The target is a DUF732 domain-containing protein from an unclassified Rhodococcus.

Target sequence: MSVTTAPPLLDERGERLKEALGEAGLASGLTDGTVLAVARGLCDQVAAGVPEERILDTVRPIATYAASVSGTALSGDDAARRFVETTVGSYC

Starting minibinder: MKEKKKEKKEKMKKLMDIFSRIIKEIDNGEDFDLEEIKKDLKNDMDILKEFADDFDREILDELKERDIKNPDDIKEALALLEFFARQIKNED

The predicted pose of the binder on its target:
């Protein structure tokens, strides 16, 4: 028997991001695995110098979902911008 | 040549279209078979795993094993899968 199939747990850095996303109206109801996967992917793209518009396009579906499930009235573009800004400021 | 990169991008575009269509069906209140969607998503996750790194593969494995019981959990899964597909499609 192995624990290799267990989902990753958020560390303190991830918990702070989850709180920051919640305060921004974007994380209520997202699972820890989702938060971690998206944050890591966004930070990697920023570090690689990926153009901002491409980063925003990549995150738009999950940011739109996050705003919707949180009850936050944002356009998909505004949700994406807020999601990226919060992640870069709190996790990257 | 460039055939492998073109084939990867085409596969990711197909997955993006599939995930987006299913989300629309759920949001429009259309009849859908939750178990059939879960089965189809497992096949799609295997395609994503071909191109994901080890970290993202572990997230996909957890997602495949998750006991999804309701449409809201499916919507989060679809949004995360679309994030992965867009991320992979945009890699050069």

All structures and binding outcomes described here were predicted by computer, not measured.

## Trial 1: Gln87Trp

The swap Gln87Trp, in the binder's fourth helix, was predicted to bind worse than the starting design, which remained the reference, the best design so far. Gln87 had made a hydrogen bond to the target's Gln45. Tryptophan gave up that bond and lay against target residues Gly41, Asp44 and Gln45. It touched more surface, but its large ring may have been an awkward fit beside these partly polar neighbours.

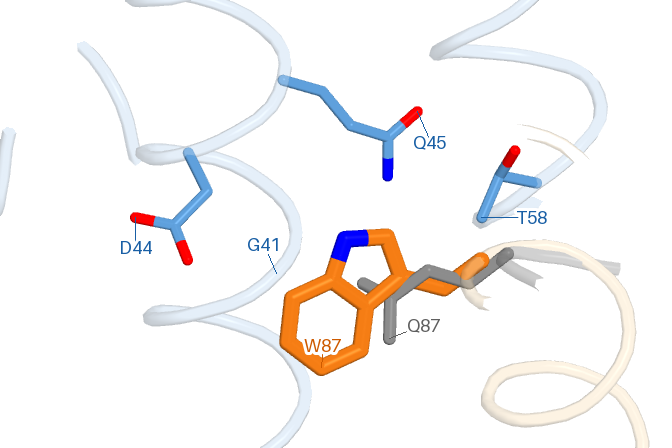
Gln87Trp near the target's Gly41, Asp44, Gln45 and Thr58, with the old side chain gray, the new one orange and target residues blue. Throughout, dashed lines are the polar contacts of just the one model drawn; only those that persist from model to model count as bonds in the text.

## Trial 2: Asp72Glu

Predicted binding was essentially unchanged by Asp72Glu, and the reference stood. Both side chains, in the binder's fourth helix, only grazed the target's Tyr65. Glutamate keeps the negative charge and adds one carbon of reach, which found no new partner.

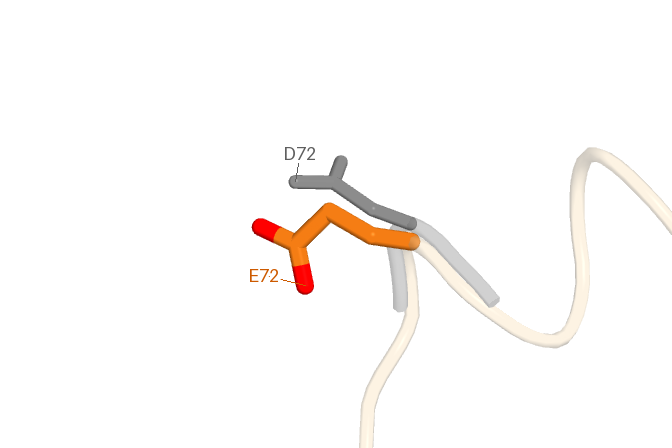
Asp72Glu, with no target residue close enough to be drawn.

## Trial 3: Arg86Leu

With Arg86Leu, the design was predicted to bind about as well as the reference, so the swap was not kept. In the fourth helix, Arg86 had hydrogen-bonded to the backbone of the target's Asp57 and rested on Thr58 and Pro61, while sitting near the like-charged Arg60. Leucine retained only the Thr58 contact. Relief from repulsion may have offset the losses, as may a new hydrogen bond between the binder's Arg66 and the target's Thr31.

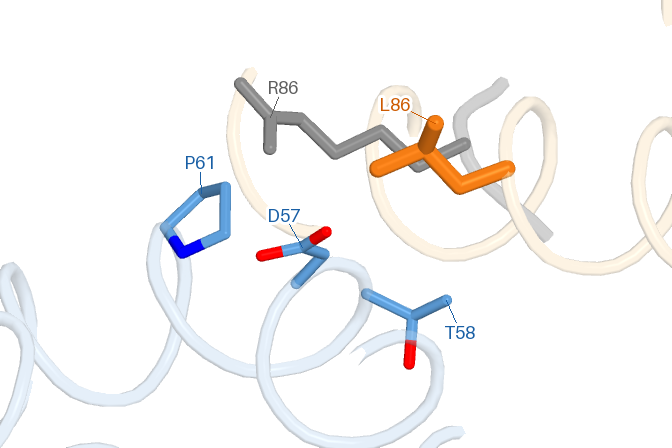
Arg86Leu with the target's Asp57, Thr58 and Pro61.

## Trial 4: Met1Asn

Met1Asn was predicted to bind better and became the new reference. Neither methionine nor asparagine, in the loop at the very start of the binder, made any lasting contact with the target. The contacts therefore do not explain the gain.

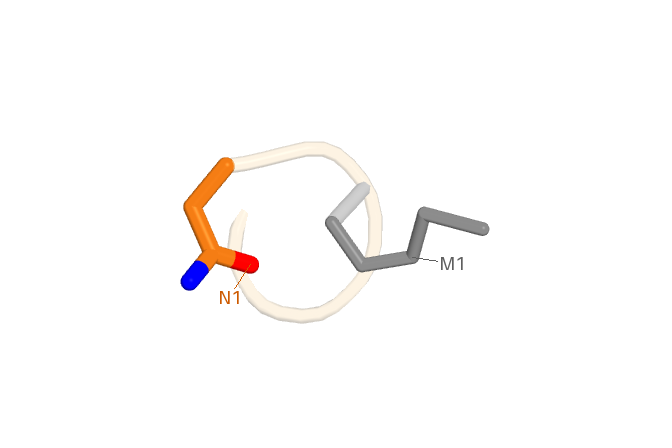
Met1Asn, with the old binder laid onto the new pose and no target residue near enough to be drawn.

## Trial 5: Glu82Asp

Glu82Asp, made on the reference now carrying Asn1, left predicted binding about level and was set aside. Glutamate and aspartate both leaned on the target's Pro61 from the fourth helix, so the shorter acid appeared to serve equally well. Elsewhere, one pairing of like charges replaced another: the binder's Arg86 was no longer close to the target's Arg60, but the binder's Asp53 approached the target's Asp44.

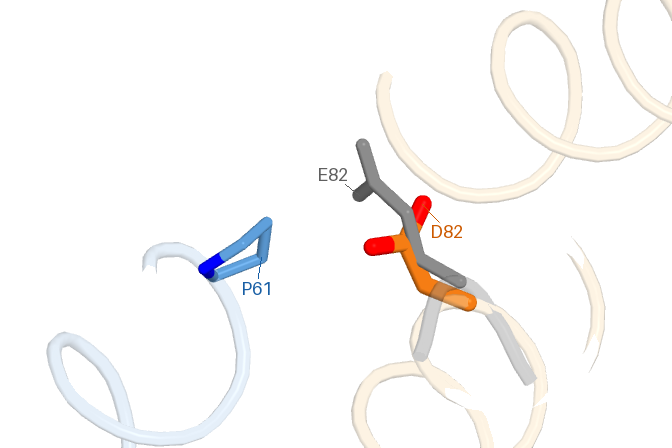
Glu82Asp beside the target's Pro61.

## Trial 6: Glu76Arg

The Glu76Arg variant was predicted to bind far worse than the reference. From the fourth helix, Glu76 had formed hydrogen bonds with the target's Thr31, including its backbone, and with Thr34, while touching Leu30, Thr31 and Tyr65. Arginine still touched Thr31 and Tyr65 but made none of those bonds. A carboxylate accepts hydrogen bonds, whereas arginine's longer, positive side chain donates them, so it probably could not satisfy the same partners.

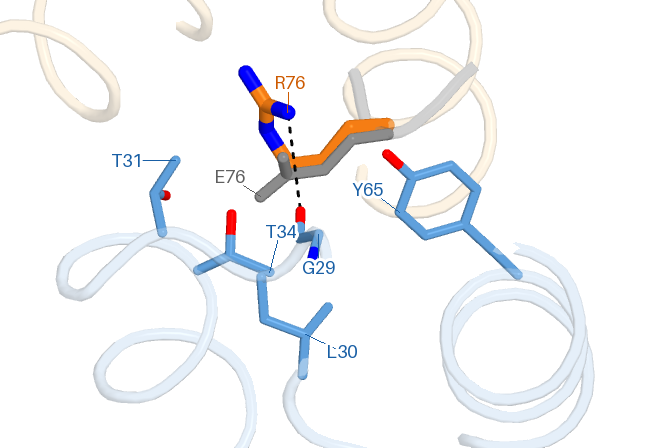
Glu76Arg among the target's Gly29, Leu30, Thr31, Thr34 and Tyr65.

## Trial 7: Arg86Ile

Arg86Ile made no appreciable difference to predicted binding and was not carried forward. In this reference, Arg86 also formed a salt bridge with the target's Asp57. Isoleucine lost both that and the backbone hydrogen bond, but escaped the target's Arg60 and stayed against Thr58 and Pro61. As with leucine, the result suggested that arginine's attractions and its repulsion roughly cancelled.

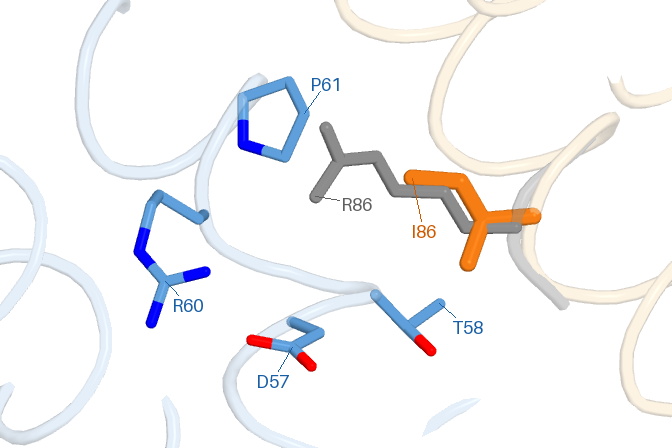
Arg86Ile with the target's Asp57, Thr58, Arg60 and Pro61.

## Trial 8: Gln87Arg

Gln87Arg gave a design predicted to bind worse, leaving the reference in place. Gln87 by now only brushed the target's Gly41, Gln45 and Thr58. Arginine pressed against all of them and added a salt bridge to Asp44, yet these contacts brought no benefit. Taken with tryptophan, this suggested that a large side chain was hard to accommodate here.

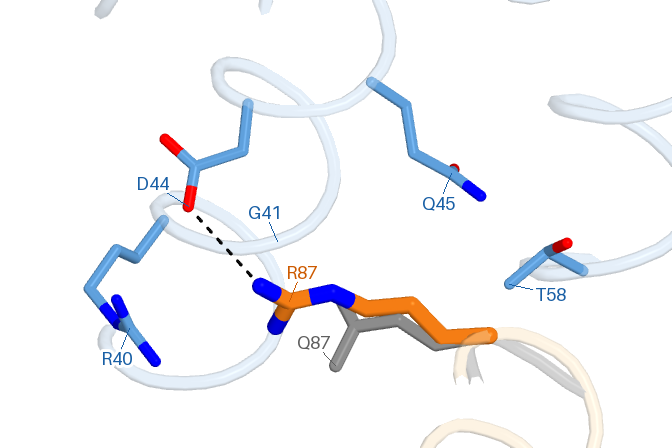
Gln87Arg near the target's Arg40, Gly41, Asp44, Gln45 and Thr58.

## Trial 9: Gln87Val

Carrying Gln87Val, the binder was predicted to bind much as the reference did, and the swap was dropped. Valine settled against the target's Gln45, which also gained a hydrogen bond from the binder's Asn90, while the binder's Arg86 lost its bond to the backbone of the target's Asp57. That a small nonpolar residue could stand in for glutamine suggested that size mattered more than polarity at position 87.

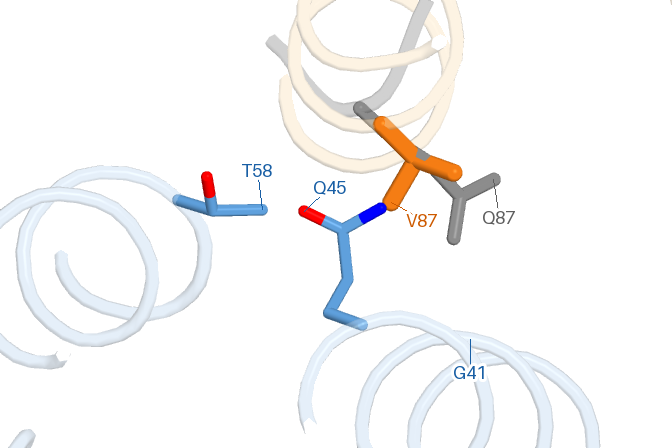
Gln87Val with the target's Gly41, Gln45 and Thr58.

## Trial 10: Glu76Gln

For Glu76Gln, predicted binding stayed about the same, and Glu76 was retained. Glutamine preserved the hydrogen bonds to the target's Thr31 and Thr34, still touched Leu30 and Tyr65, and added a bond to the backbone of Gly29. It is neutral but has glutamate's length and an oxygen that accepts hydrogen bonds. Set beside the arginine result, this implied that the site depended on well-placed hydrogen bonds more than on negative charge.

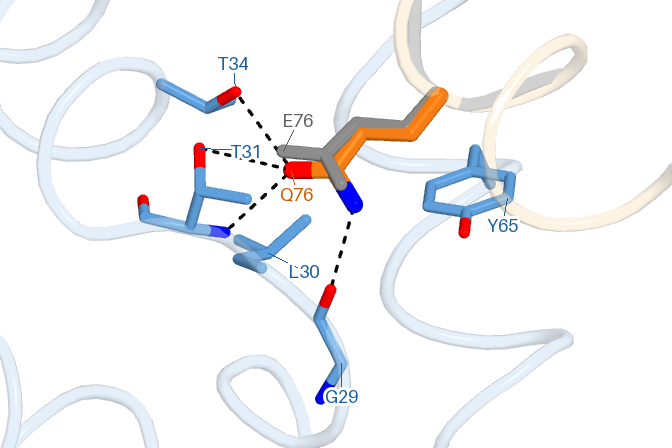
Glu76Gln among the target's Gly29, Leu30, Thr31, Thr34 and Tyr65.

## Trial 11: Ala79Gly

The design with Ala79Gly was predicted to bind better, and it took over as the reference, carrying Asn1 along. Ala79, in the fourth helix, had sat against the target's Ile62 and Tyr65, whereas glycine only skimmed Pro61 and Ile62. Meanwhile the binder's loop residue Arg66 gained hydrogen bonds to the target's Thr31 and Thr34, and the binder's Arg86 lost touch with Asp57 and Pro61 and drew away from Arg60. Glycine usually destabilizes a helix, but removing the methyl group may have let the binder settle more comfortably on the target.

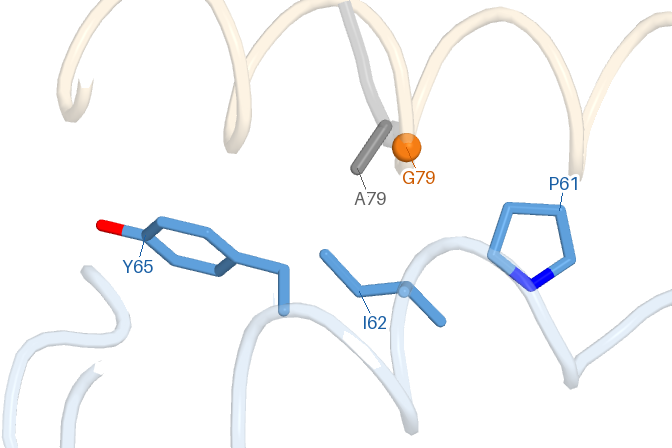
Ala79Gly facing the target's Pro61, Ile62 and Tyr65.

## Trial 12: Phe83His

Phe83His was predicted to bind far worse than the new reference. Phe83 had reached from the fourth helix into a largely hydrophobic patch formed by the target's helical residues Val38, Gly41, Leu42, Thr58 and Val59. With histidine, the binder could not be placed reliably, so its contacts were unknown. A smaller, more polar ring would plausibly fill that patch poorly and be costly to remove from water.

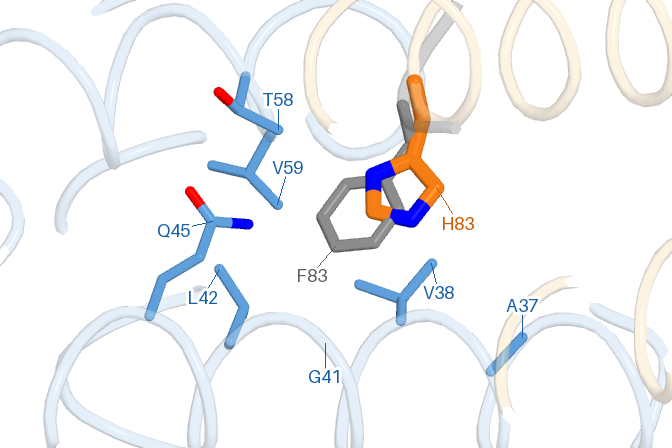
Phe83His, with the variant laid onto the earlier design's pose, near the target's Val38, Gly41, Leu42, Thr58 and Val59.

## Trial 13: Leu80Gln

Leu80Gln yielded a variant predicted to bind worse, and it was discarded. Leucine and glutamine both met the target's Thr34 from the fourth helix. However, the binder's Arg66 lost its hydrogen bond to that same threonine, and the binder's Asp72 left the target's Tyr65. Changing the side chain's shape may have disturbed how the neighbouring residues were seated.

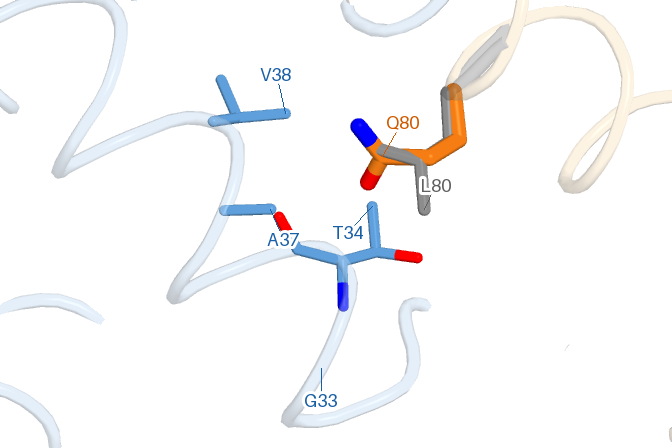
Leu80Gln with the target's Gly33, Thr34, Ala37 and Val38.

## Trial 14: Phe83Ile

With Phe83Ile, the binder was predicted to bind far worse, so Phe83 stayed. No trustworthy arrangement of the complex emerged. Isoleucine is hydrophobic, but it is shorter than phenylalanine and lacks a flat ring. Together with histidine, it suggested that the patch around the target's Val38, Leu42 and Val59 needed a side chain that was both large and nonpolar.

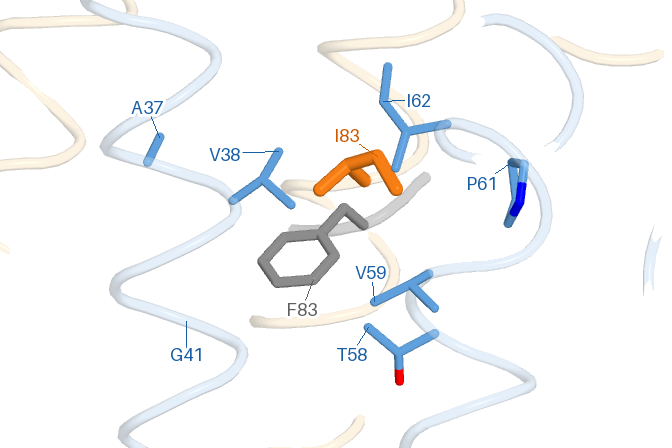
Phe83Ile near the target's Ala37, Val38, Gly41, Thr58, Val59 and Ile62.

## Trial 15: Leu80Trp

The swap Leu80Trp was predicted to bind far worse than the reference. Leucine had fitted against the target's Thr34, but with tryptophan the binder's position on the target became uncertain. The rigid double ring may have been too bulky for the space, although there were no dependable contacts to confirm this.

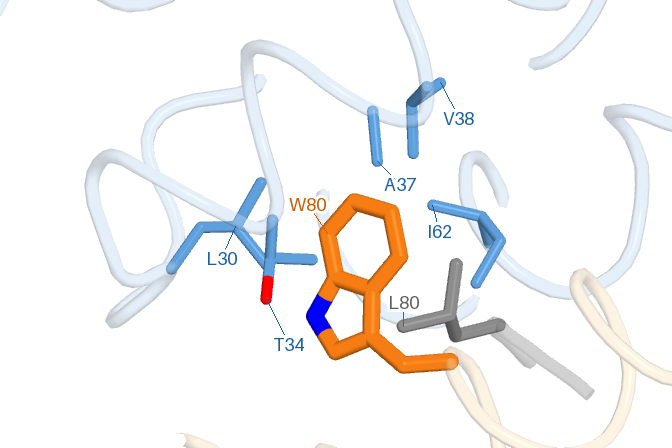
Leu80Trp near the target's Leu30, Thr34, Ala37, Val38 and Ile62.

## Trial 16: Leu80Ile

Leu80Ile produced a design predicted to bind far worse, and the reference held. Isoleucine kept the contact with the target's Thr34, but the binder's Arg66 again lost its bond to Thr34, and the binder's Asp72 lost Tyr65. Isoleucine matches leucine in size while branching closer to the backbone, which pointed to shape as the likely constraint. The same contacts had gone with glutamine, so they did not explain the steeper drop.

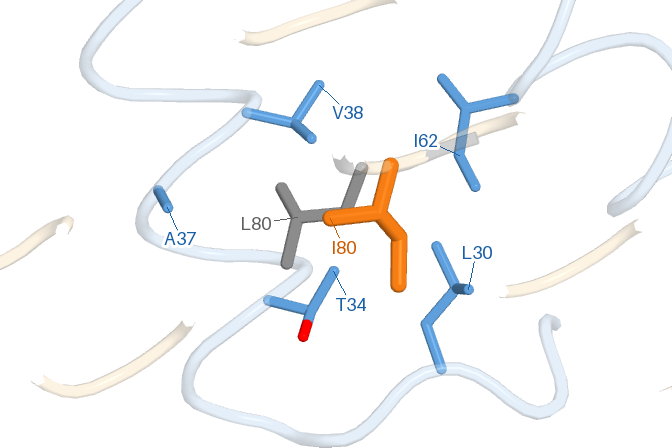
Leu80Ile near the target's Leu30, Thr34, Ala37, Val38 and Ile62.

## Trial 17: Leu80Met

Leu80Met was predicted to bind far worse and was not adopted. Methionine reached the target's Val38 as well as Thr34, but the binder's Glu76 parted from the target's Leu30, and its Asp72 from Tyr65. Since polar glutamine had cost less than any of the hydrophobic replacements, hydrophobicity alone could not account for the preference. Leucine's particular shape seemed the better explanation.

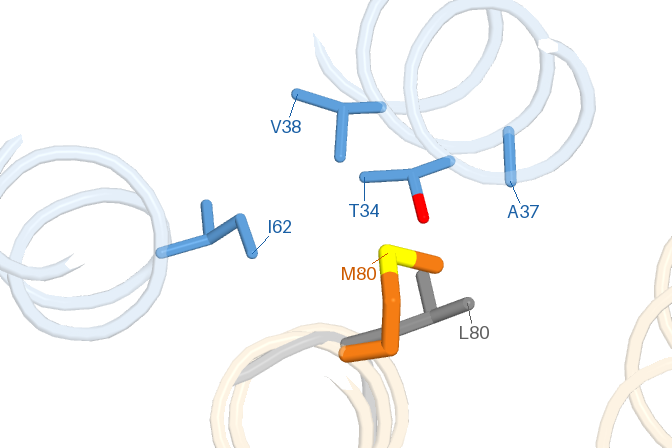
Leu80Met with the target's Thr34, Ala37, Val38 and Ile62.

## Trial 18: Glu82Val

The binder with Glu82Val was predicted to bind worse, so glutamate remained. Valine still touched the target's Pro61, while the binder's Arg66 and Asp72 lost their respective links to the target's Thr34 and Tyr65. Aspartate had been tolerated on an earlier reference, so this position may prefer an acidic or polar side chain, though the local contacts did not show why.

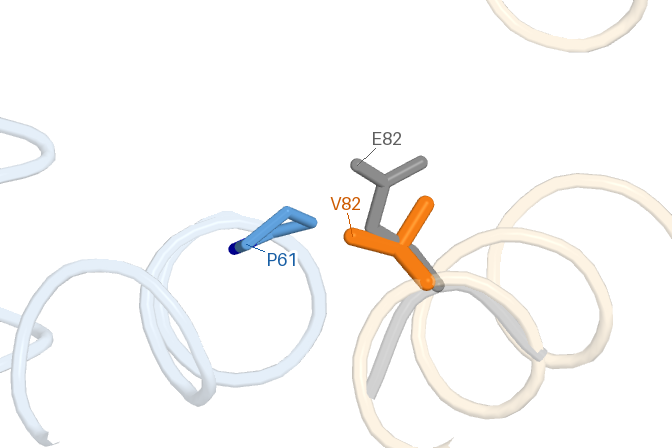
Glu82Val beside the target's Pro61.

## Trial 19: Phe55Leu

After Phe55Leu, in the binder's third helix, the design was predicted to bind far worse, and the reference was kept. Phe55 had lain against the target's Arg40. Leucine touched both Arg40 and Leu36, but the binder's Arg66 lost its hydrogen bonds to the target's Thr31 and Thr34, and the binder's Asp72 slipped off Tyr65. An aromatic face can attract arginine's positive charge in a way leucine cannot, which may have helped hold the binder in position.

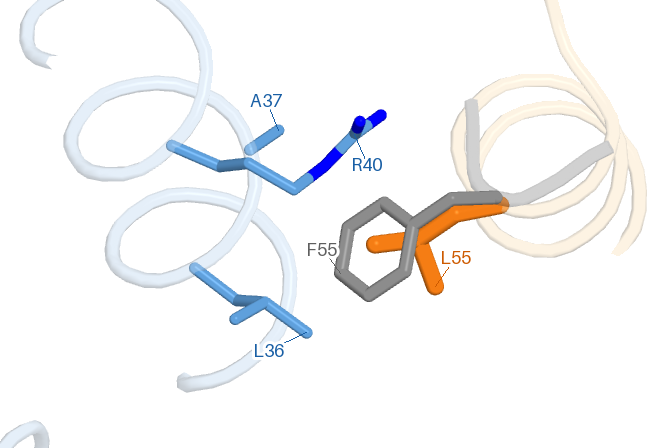
Phe55Leu with the target's Leu36, Ala37 and Arg40.

## The resulting design

The best design overall was Met1Asn/Ala79Gly. It was predicted to bind better than the starting design, and its interface was modelled with confidence.

Final sequence: NKEKKKEKKEKMKKLMDIFSRIIKEIDNGEDFDLEEIKKDLKNDMDILKEFADDFDREILDELKERDIKNPDDIKEALGLLEFFARQIKNED

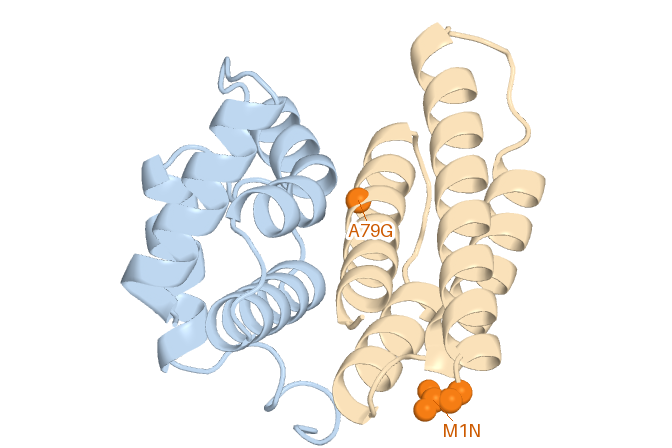
The whole final complex, with the target pale blue, the binder pale orange and side chains that differ from the start as orange spheres.

## What this target wants from a binder

The predictions favor a binder whose fourth helix carries most of the interface. Position 83 needs a large nonpolar ring, here phenylalanine, for the target's patch around Val38, Leu42 and Val59. Position 80 favors leucine specifically, against the target's Thr34. Position 76 needs hydrogen bonds to the target's Thr31 and Thr34, which glutamate or glutamine can supply. Glycine is favored over alanine at 79, and came with the binder's Arg66 bonding to both threonines.

On the third helix, phenylalanine is favored at 55, against the target's Arg40. The binder's Asp53 and Asp56 also formed salt bridges with that arginine, though neither was tested. Other positions were more forgiving: 72 and 82 accepted either acid, 86 accepted leucine or isoleucine, and 87 accepted valine. Asparagine at position 1 helped for no visible reason.

The predictions argue against arginine at 76, valine at 82, bulky residues at 87, and replacing Phe55, Leu80 or Phe83, even with the similar residues tried. Extra contacts alone were a poor guide, since several swaps touched more of the target yet were predicted to bind worse.